Fitting a nanobody to the helices of YuzD

The site considered here on YuzD, a disulfide oxidoreductase from Bacillales, mixes two kinds of chemistry. A tryptophan, a leucine and several alanines offer nonpolar surface, while arginines, lysines and glutamates lie among them. A binder has to cover the greasy parts without stranding the charges, which give up water at a cost. Every statement about binding below rests on a computed assessment of a modelled structure, and none on a measurement.

The target sequence is MGVKVTVYGSDVRCASCVNAPGSKETYEWIQAAIARKYGEKAAISYSYFDINRDDQPDADDTLLEQLQSDELFYPLVLVEEEIVGEGSPRLKPIYKALESHGIAEPSST

The starting nanobody is QVQLVESGGGLVQAGGSLRLSCAASGSTFSLFAMGWYRQAPGKQRELVAVIYSGHPPEYADSVEGRSTISSDNAKNTVYLQLSSLKPEDTAVYYCNAVVLVAGSVIRFTDYWGQGTQVTVSS

Residues are numbered sequentially along each chain, without an antibody numbering scheme. At the start, the binder's F32, in CDR1, rests on target W29, A32 and A33. CDR2 lies over target P21, W29, R90 and L91, and framework residues D61 and E64 pair with target K92. CDR3 reaches target A32, A35, R36 and E40. Each step mutates the reference, meaning the best design so far, and is compared with it. Mutations always refer to the binder.

The first step, F32I+Y59L+V98R, is expected to reduce affinity sharply. The variant has no reliable modelled pose, so we can reason only from the old contacts. Isoleucine replaces the ring that lay on target W29, and arginine puts a positive charge where V98 touched target R36. Y59 bonded to target K92 through its backbone, which leucine could also do in principle. The three effects cannot be separated.

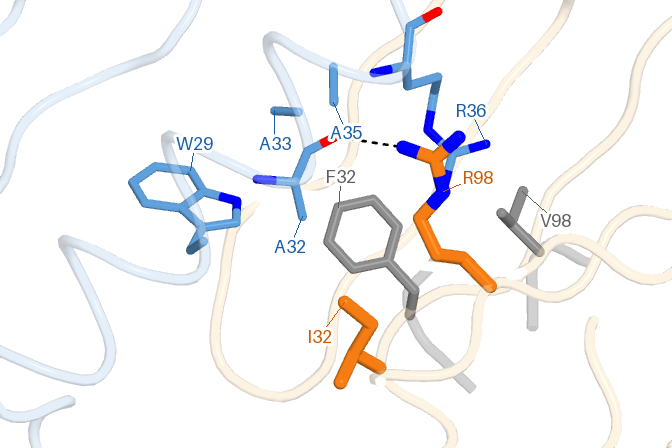
F32I and V98R are shown near target W29, A32, A33 and R36, with old side chains gray, new ones orange and target residues blue. Only one of the repeated predictions is pictured each time, with dashes for its possible hydrogen bonds; the description keeps to bonds found in a majority of the models.

H55P+N96T+V98D also comes out far behind in the prediction, again without a dependable pose. H55 in CDR2 lay against target P21 and W29, and proline both removes that ring and constrains the backbone. In CDR3, N96 only grazed target R36. Aspartate at 98 might seem a natural partner for that arginine, but it does not rescue this combination.

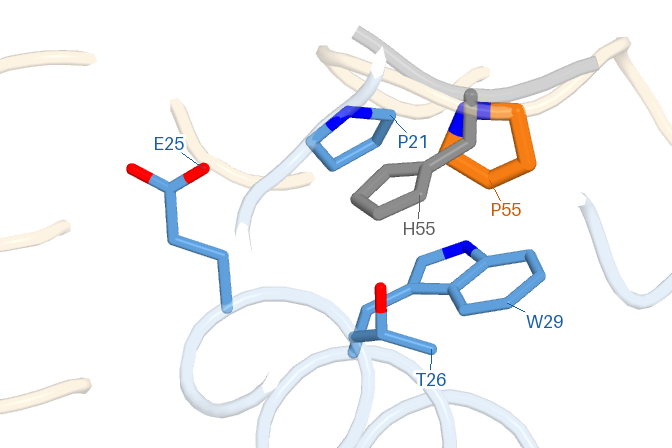
H55P is shown with target P21, E25, T26 and W29.

G54L+R107N+F108S leaves predicted affinity about unchanged. In CDR3, the salt bridge from R107 to target E40 disappears, as does the packing of F108 on target A32 and R36. In exchange, L54 in CDR2 settles on target P21, and the binder's V105 meets target E28 and Q31. The gains may offset the losses, so a tie does not show that each mutation is harmless.

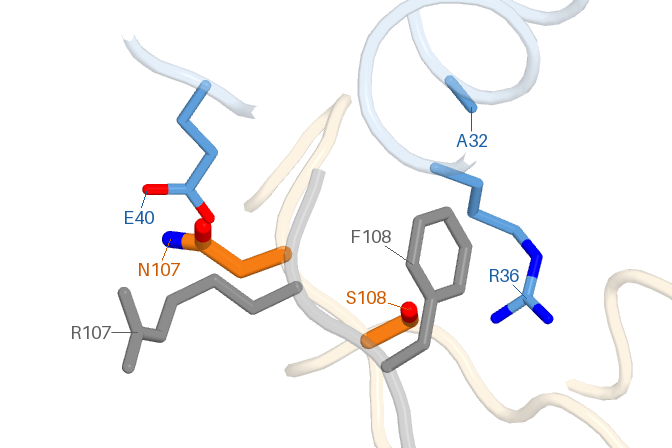
F108S and R107N are shown with target A32, R36 and E40.

G54S+F108Y+D110V is expected to hurt badly, and no trustworthy pose emerges. Serine adds a small polar group near target P21, and tyrosine adds a hydroxyl to the ring beside target A32 and R36. Valine cannot keep the salt bridge that D110, in CDR3, made with R36. That lost charge pair is a plausible cause, though it is not isolated here.

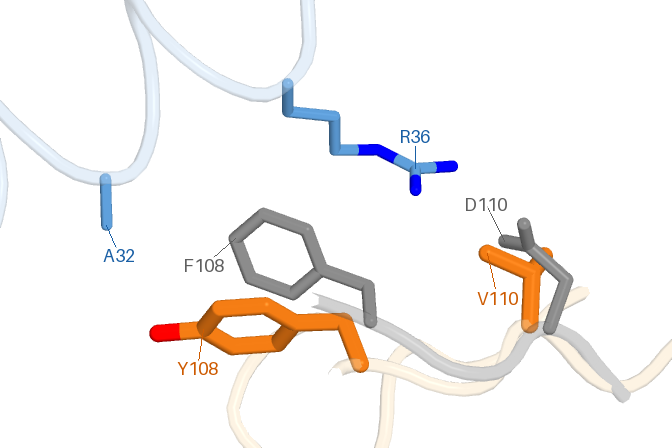
F108Y and D110V, laid onto the earlier design's pose, are shown with target A32 and R36.

G54R alone is expected to enhance affinity. Glycine hardly reached target P21, whereas arginine packs against it, hydrogen bonds to the backbone of target N19 and A20, and forms a salt bridge with target E25. Its hydrocarbon stem suits the proline, and its charged tip suits the oxygen atoms nearby. These gains apparently outweigh the closeness of a like charge, target R13. The variant becomes the reference.

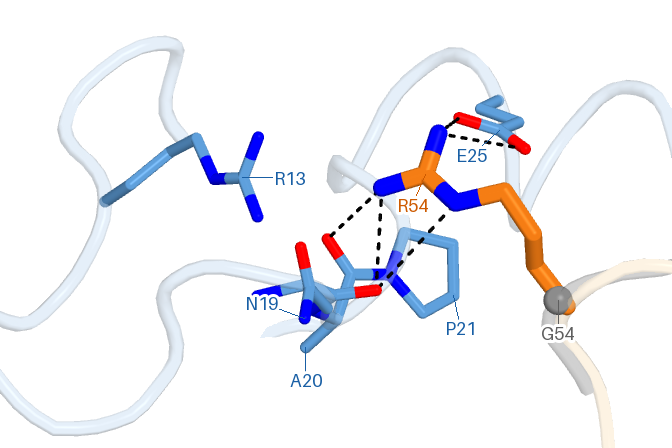
G54R is shown with target R13, N19, A20, P21 and E25.

With V105L, the prediction hardly moves. This CDR3 valine only brushed target E28 and A32, and leucine merely brushes A32. The extra hydrocarbon seems to find nothing to fill, and valine stays.

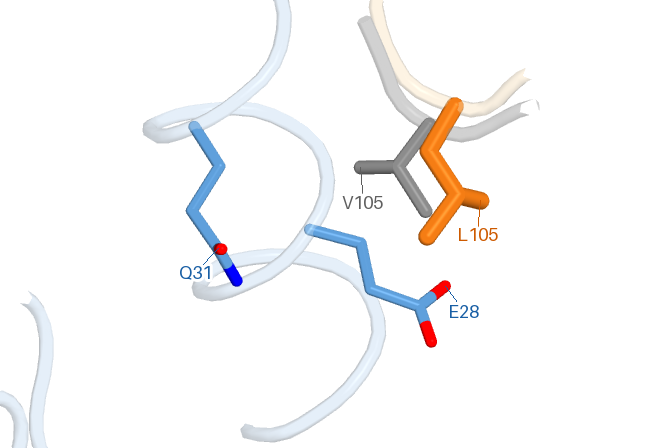
V105L is shown with target E28 and Q31.

E58M+F108R falls far behind in the prediction and yields no credible pose. In the reference, E58 in CDR2 packs on target L91, a contact methionine could plausibly keep. Arginine at 108 replaces a ring lying on target A32 and R36 with a positive charge. Repulsion from R36 is a reasonable suspicion, but methionine may share the blame.

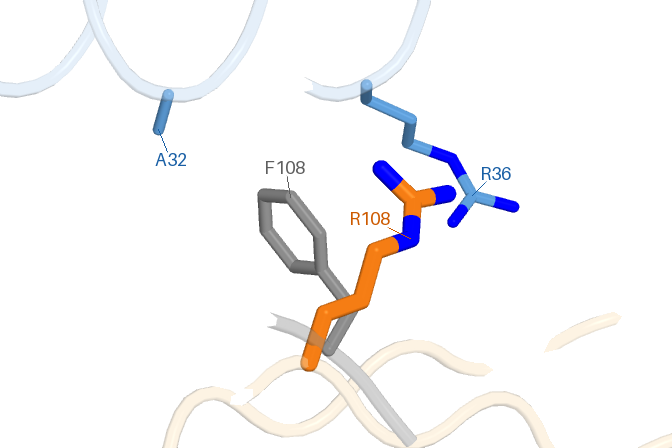
F108R, laid onto the earlier design's pose, is shown with target A32 and R36.

N96L is expected neither to help nor to hurt. In the current reference N96 hydrogen bonds to target R36, which leucine barely reaches. Meanwhile the binder's I106 leaves target A35 and gains a backbone hydrogen bond to target E40. The asparagine's bond thus appears dispensable or compensated, and the reference is unchanged.

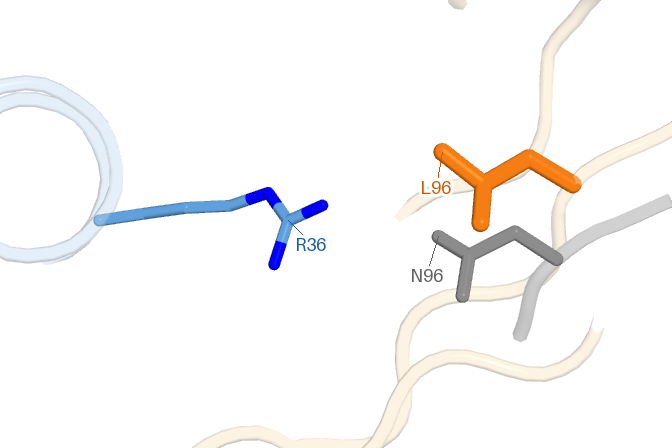
N96L is shown with target R36.

R107Y+F108V comes out behind in the prediction. Tyrosine packs on target E40 but cannot replace arginine's salt bridge. Valine keeps no steady contact where phenylalanine covered target A32 and R36, and the binder's I106 also loses E40. Both positions were changed at no net cost in the third step, but that variant gained contacts elsewhere and this one does not.

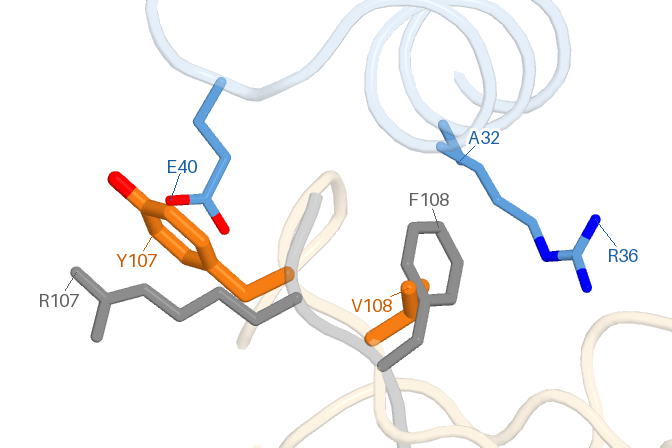
F108V and R107Y are shown with target A32, R36 and E40.

F108L by itself is expected to reduce affinity. Leucine still packs on target A32 and R36, yet the binder's I106 comes away from target A35 and E40. One inference is that the phenyl ring helps position the surrounding loop, so that even a conservative replacement costs a neighbor its contacts.

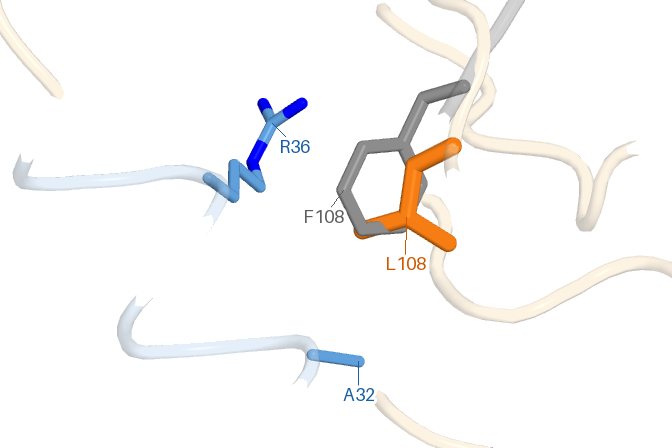
F108L is shown with target A32 and R36.

F108H+D110T is likewise expected to hurt. Histidine shifts away from target A32 and R36, packing on target A35 and making a backbone hydrogen bond to target E40, while the binder's V105 picks up target Q31. Threonine loses the salt bridge at 110 and makes no lasting contact. R36 therefore loses both a covering ring and a countercharge, which the new contacts seem unable to repay.

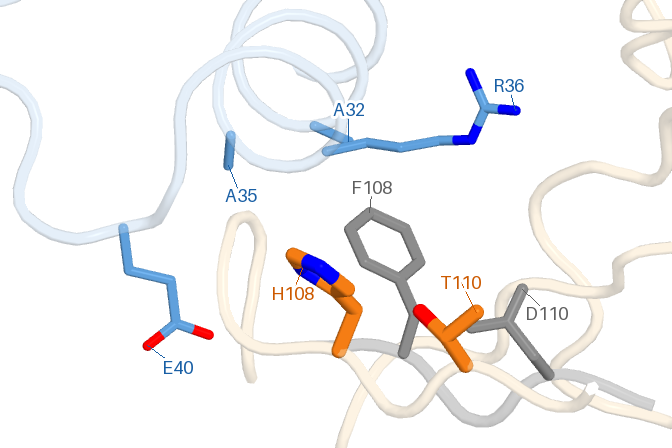
F108H and D110T are shown with target A32, A35, R36 and E40.

E58Y+V98A comes out ahead in the prediction. Where glutamate packed on target L91, tyrosine lies against target K92 and Y95. An aromatic ring suits both the hydrocarbon stem of a lysine and another ring. Alanine at 98 largely withdraws from target R36. The new packing is the more visible explanation, but neither mutation is tested alone, and both enter the reference.

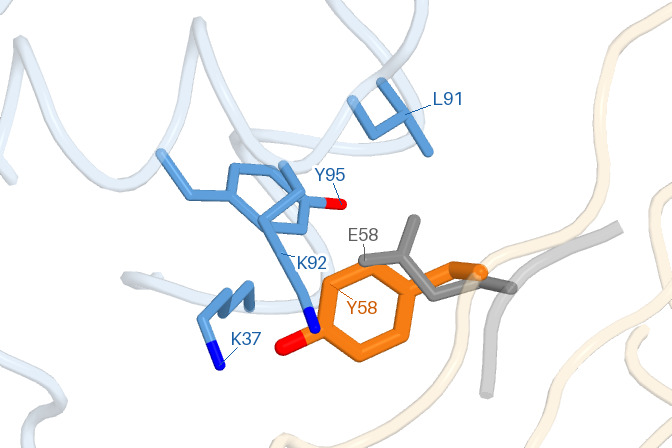
E58Y is shown with target K37, L91, K92 and Y95.

For Y52F+H55F+R107S, the predicted result is a tie. In CDR2, F52 keeps tyrosine's packing on target W29 and L91, and F55 adds target E25 to histidine's contacts with P21, T26 and W29. The binder's Y58 also reaches target L91. Serine at 107 trades packing and a salt bridge with target E40 for a hydrogen bond. Broader packing may balance the weaker polar contact, and none of the three is kept at this step.

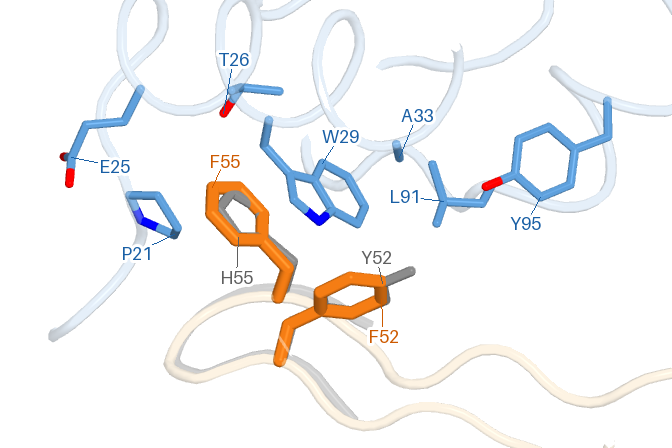
H55F and Y52F are shown with target P21, E25, T26, W29, L91 and Y95.

A33S+Y52F+V105G is expected to help. In CDR1, serine at 33 just reaches target R36, where alanine had no stable contact. F52 again packs on target W29 and L91, and G105 grazes target A32 as valine did. Such small changes in contact do not explain the gain, and no single mutation can be credited. All three are carried forward.

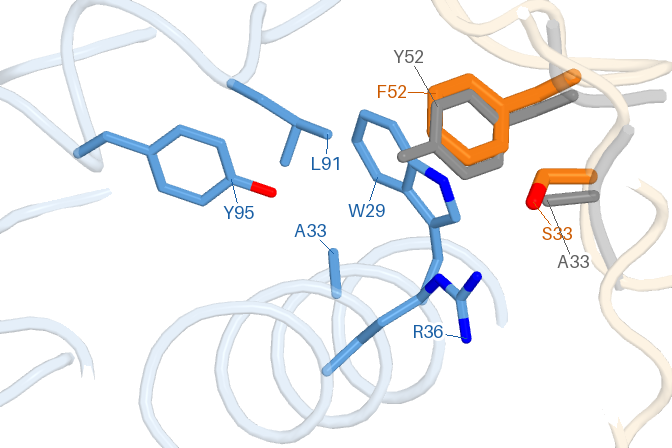
Y52F and A33S are shown with target W29, A33, R36, L91 and Y95.

F32D+F108L brings a large drop in predicted affinity. F32 by now spans target W29, A32, A33 and R36, and aspartate holds none of them, as one might expect of a small charged group on a mostly nonpolar patch. L108 retains only R36. The binder's H55 loses target T26, and its I106 moves from target A35 and E40 to A32. A new hydrogen bond from binder S33 to target R36 does not make up the difference.

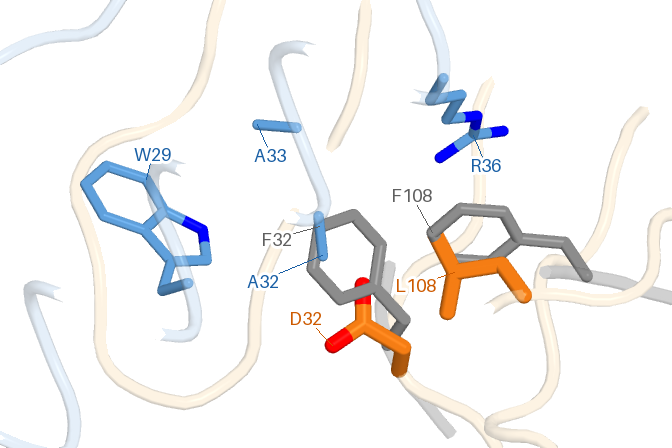
F32D and F108L are shown with target W29, A32, A33 and R36.

F32L on its own is expected to reduce affinity greatly. Of the ring's partners, leucine keeps only target A32. The interface rearranges: binder F52, I106 and F108 gain target A33, Q31 and A35 respectively, but I106 loses A35 and E40, and framework Q44 loses its hydrogen bond to target S108. Being hydrophobic is evidently not enough at 32, and the broad, flat ring probably matters.

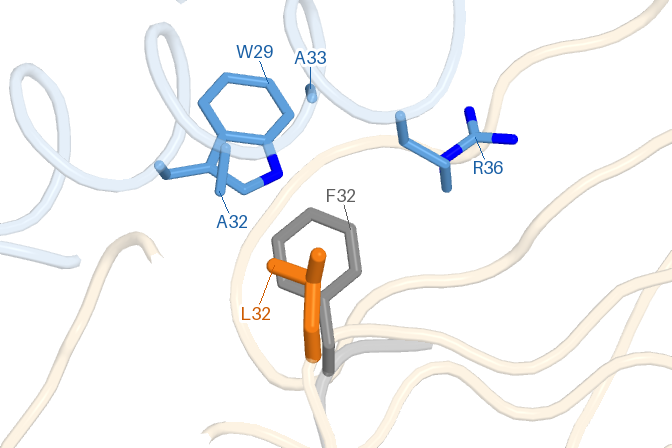
F32L is shown with target W29, A32, A33 and R36.

D110R lands far behind in the prediction, with no convincing pose. The mutation removes the salt bridge to target R36 and offers a like charge in its place. Together with the valine and threonine variants, this suggests that R36 needs an acidic partner here.

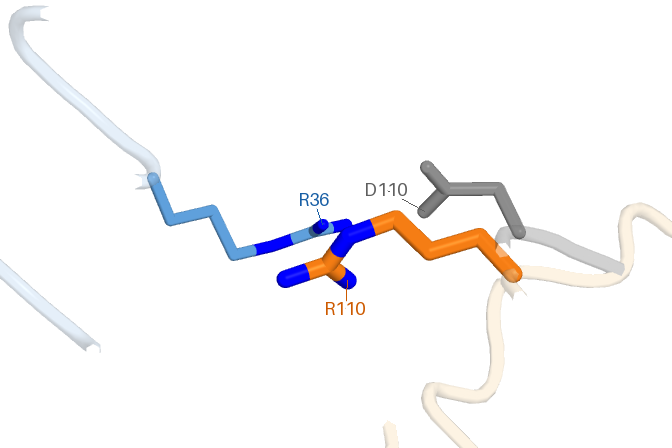
D110R, laid onto the earlier design's pose, is shown with target R36.

The best design overall combines A33S+Y52F+G54R+E58Y+V98A+V105G. It has a confidently modelled interface and comes out far ahead of the start in the prediction.

Its sequence is QVQLVESGGGLVQAGGSLRLSCAASGSTFSLFSMGWYRQAPGKQRELVAVIFSRHPPYYADSVEGRSTISSDNAKNTVYLQLSSLKPEDTAVYYCNAAVLVAGSGIRFTDYWGQGTQVTVSS

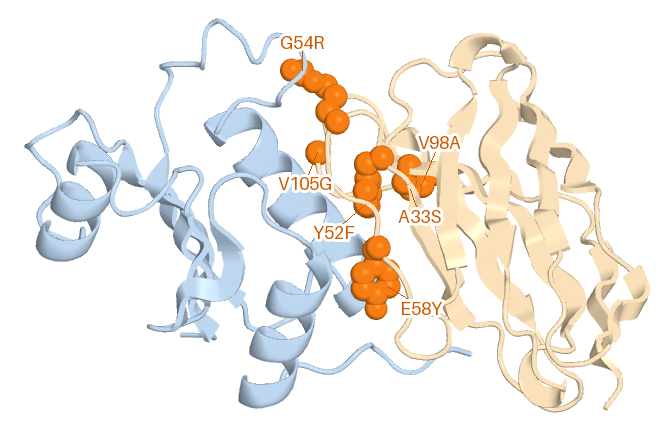
The final complex is shown with the target pale blue, the binder pale orange and the side chains that differ from the start as orange spheres.

The predictions favor a binder with phenylalanine at 32, spread across target W29, A32 and A33, and aspartate at 110, paired with target R36. They favor arginine at 54 to reach target E25 and the backbone of N19 and A20, and phenylalanine at 108 against target A32 and R36. Single mutations support each of these choices. Tyrosine at 58, on target K92 and Y95, is favored as part of a pair. Rings at 52 and 55 cover target W29, and acids at 61 and 64 meet target K92, although those acids are never varied. Binder positions 96 and 105 look tolerant, and the salt bridge from 107 can be traded when other contacts compensate. The changes to avoid are a smaller or charged side chain at 32, a loss of the ring at 108 without gains elsewhere, and a loss or reversal of the negative charge facing target R36.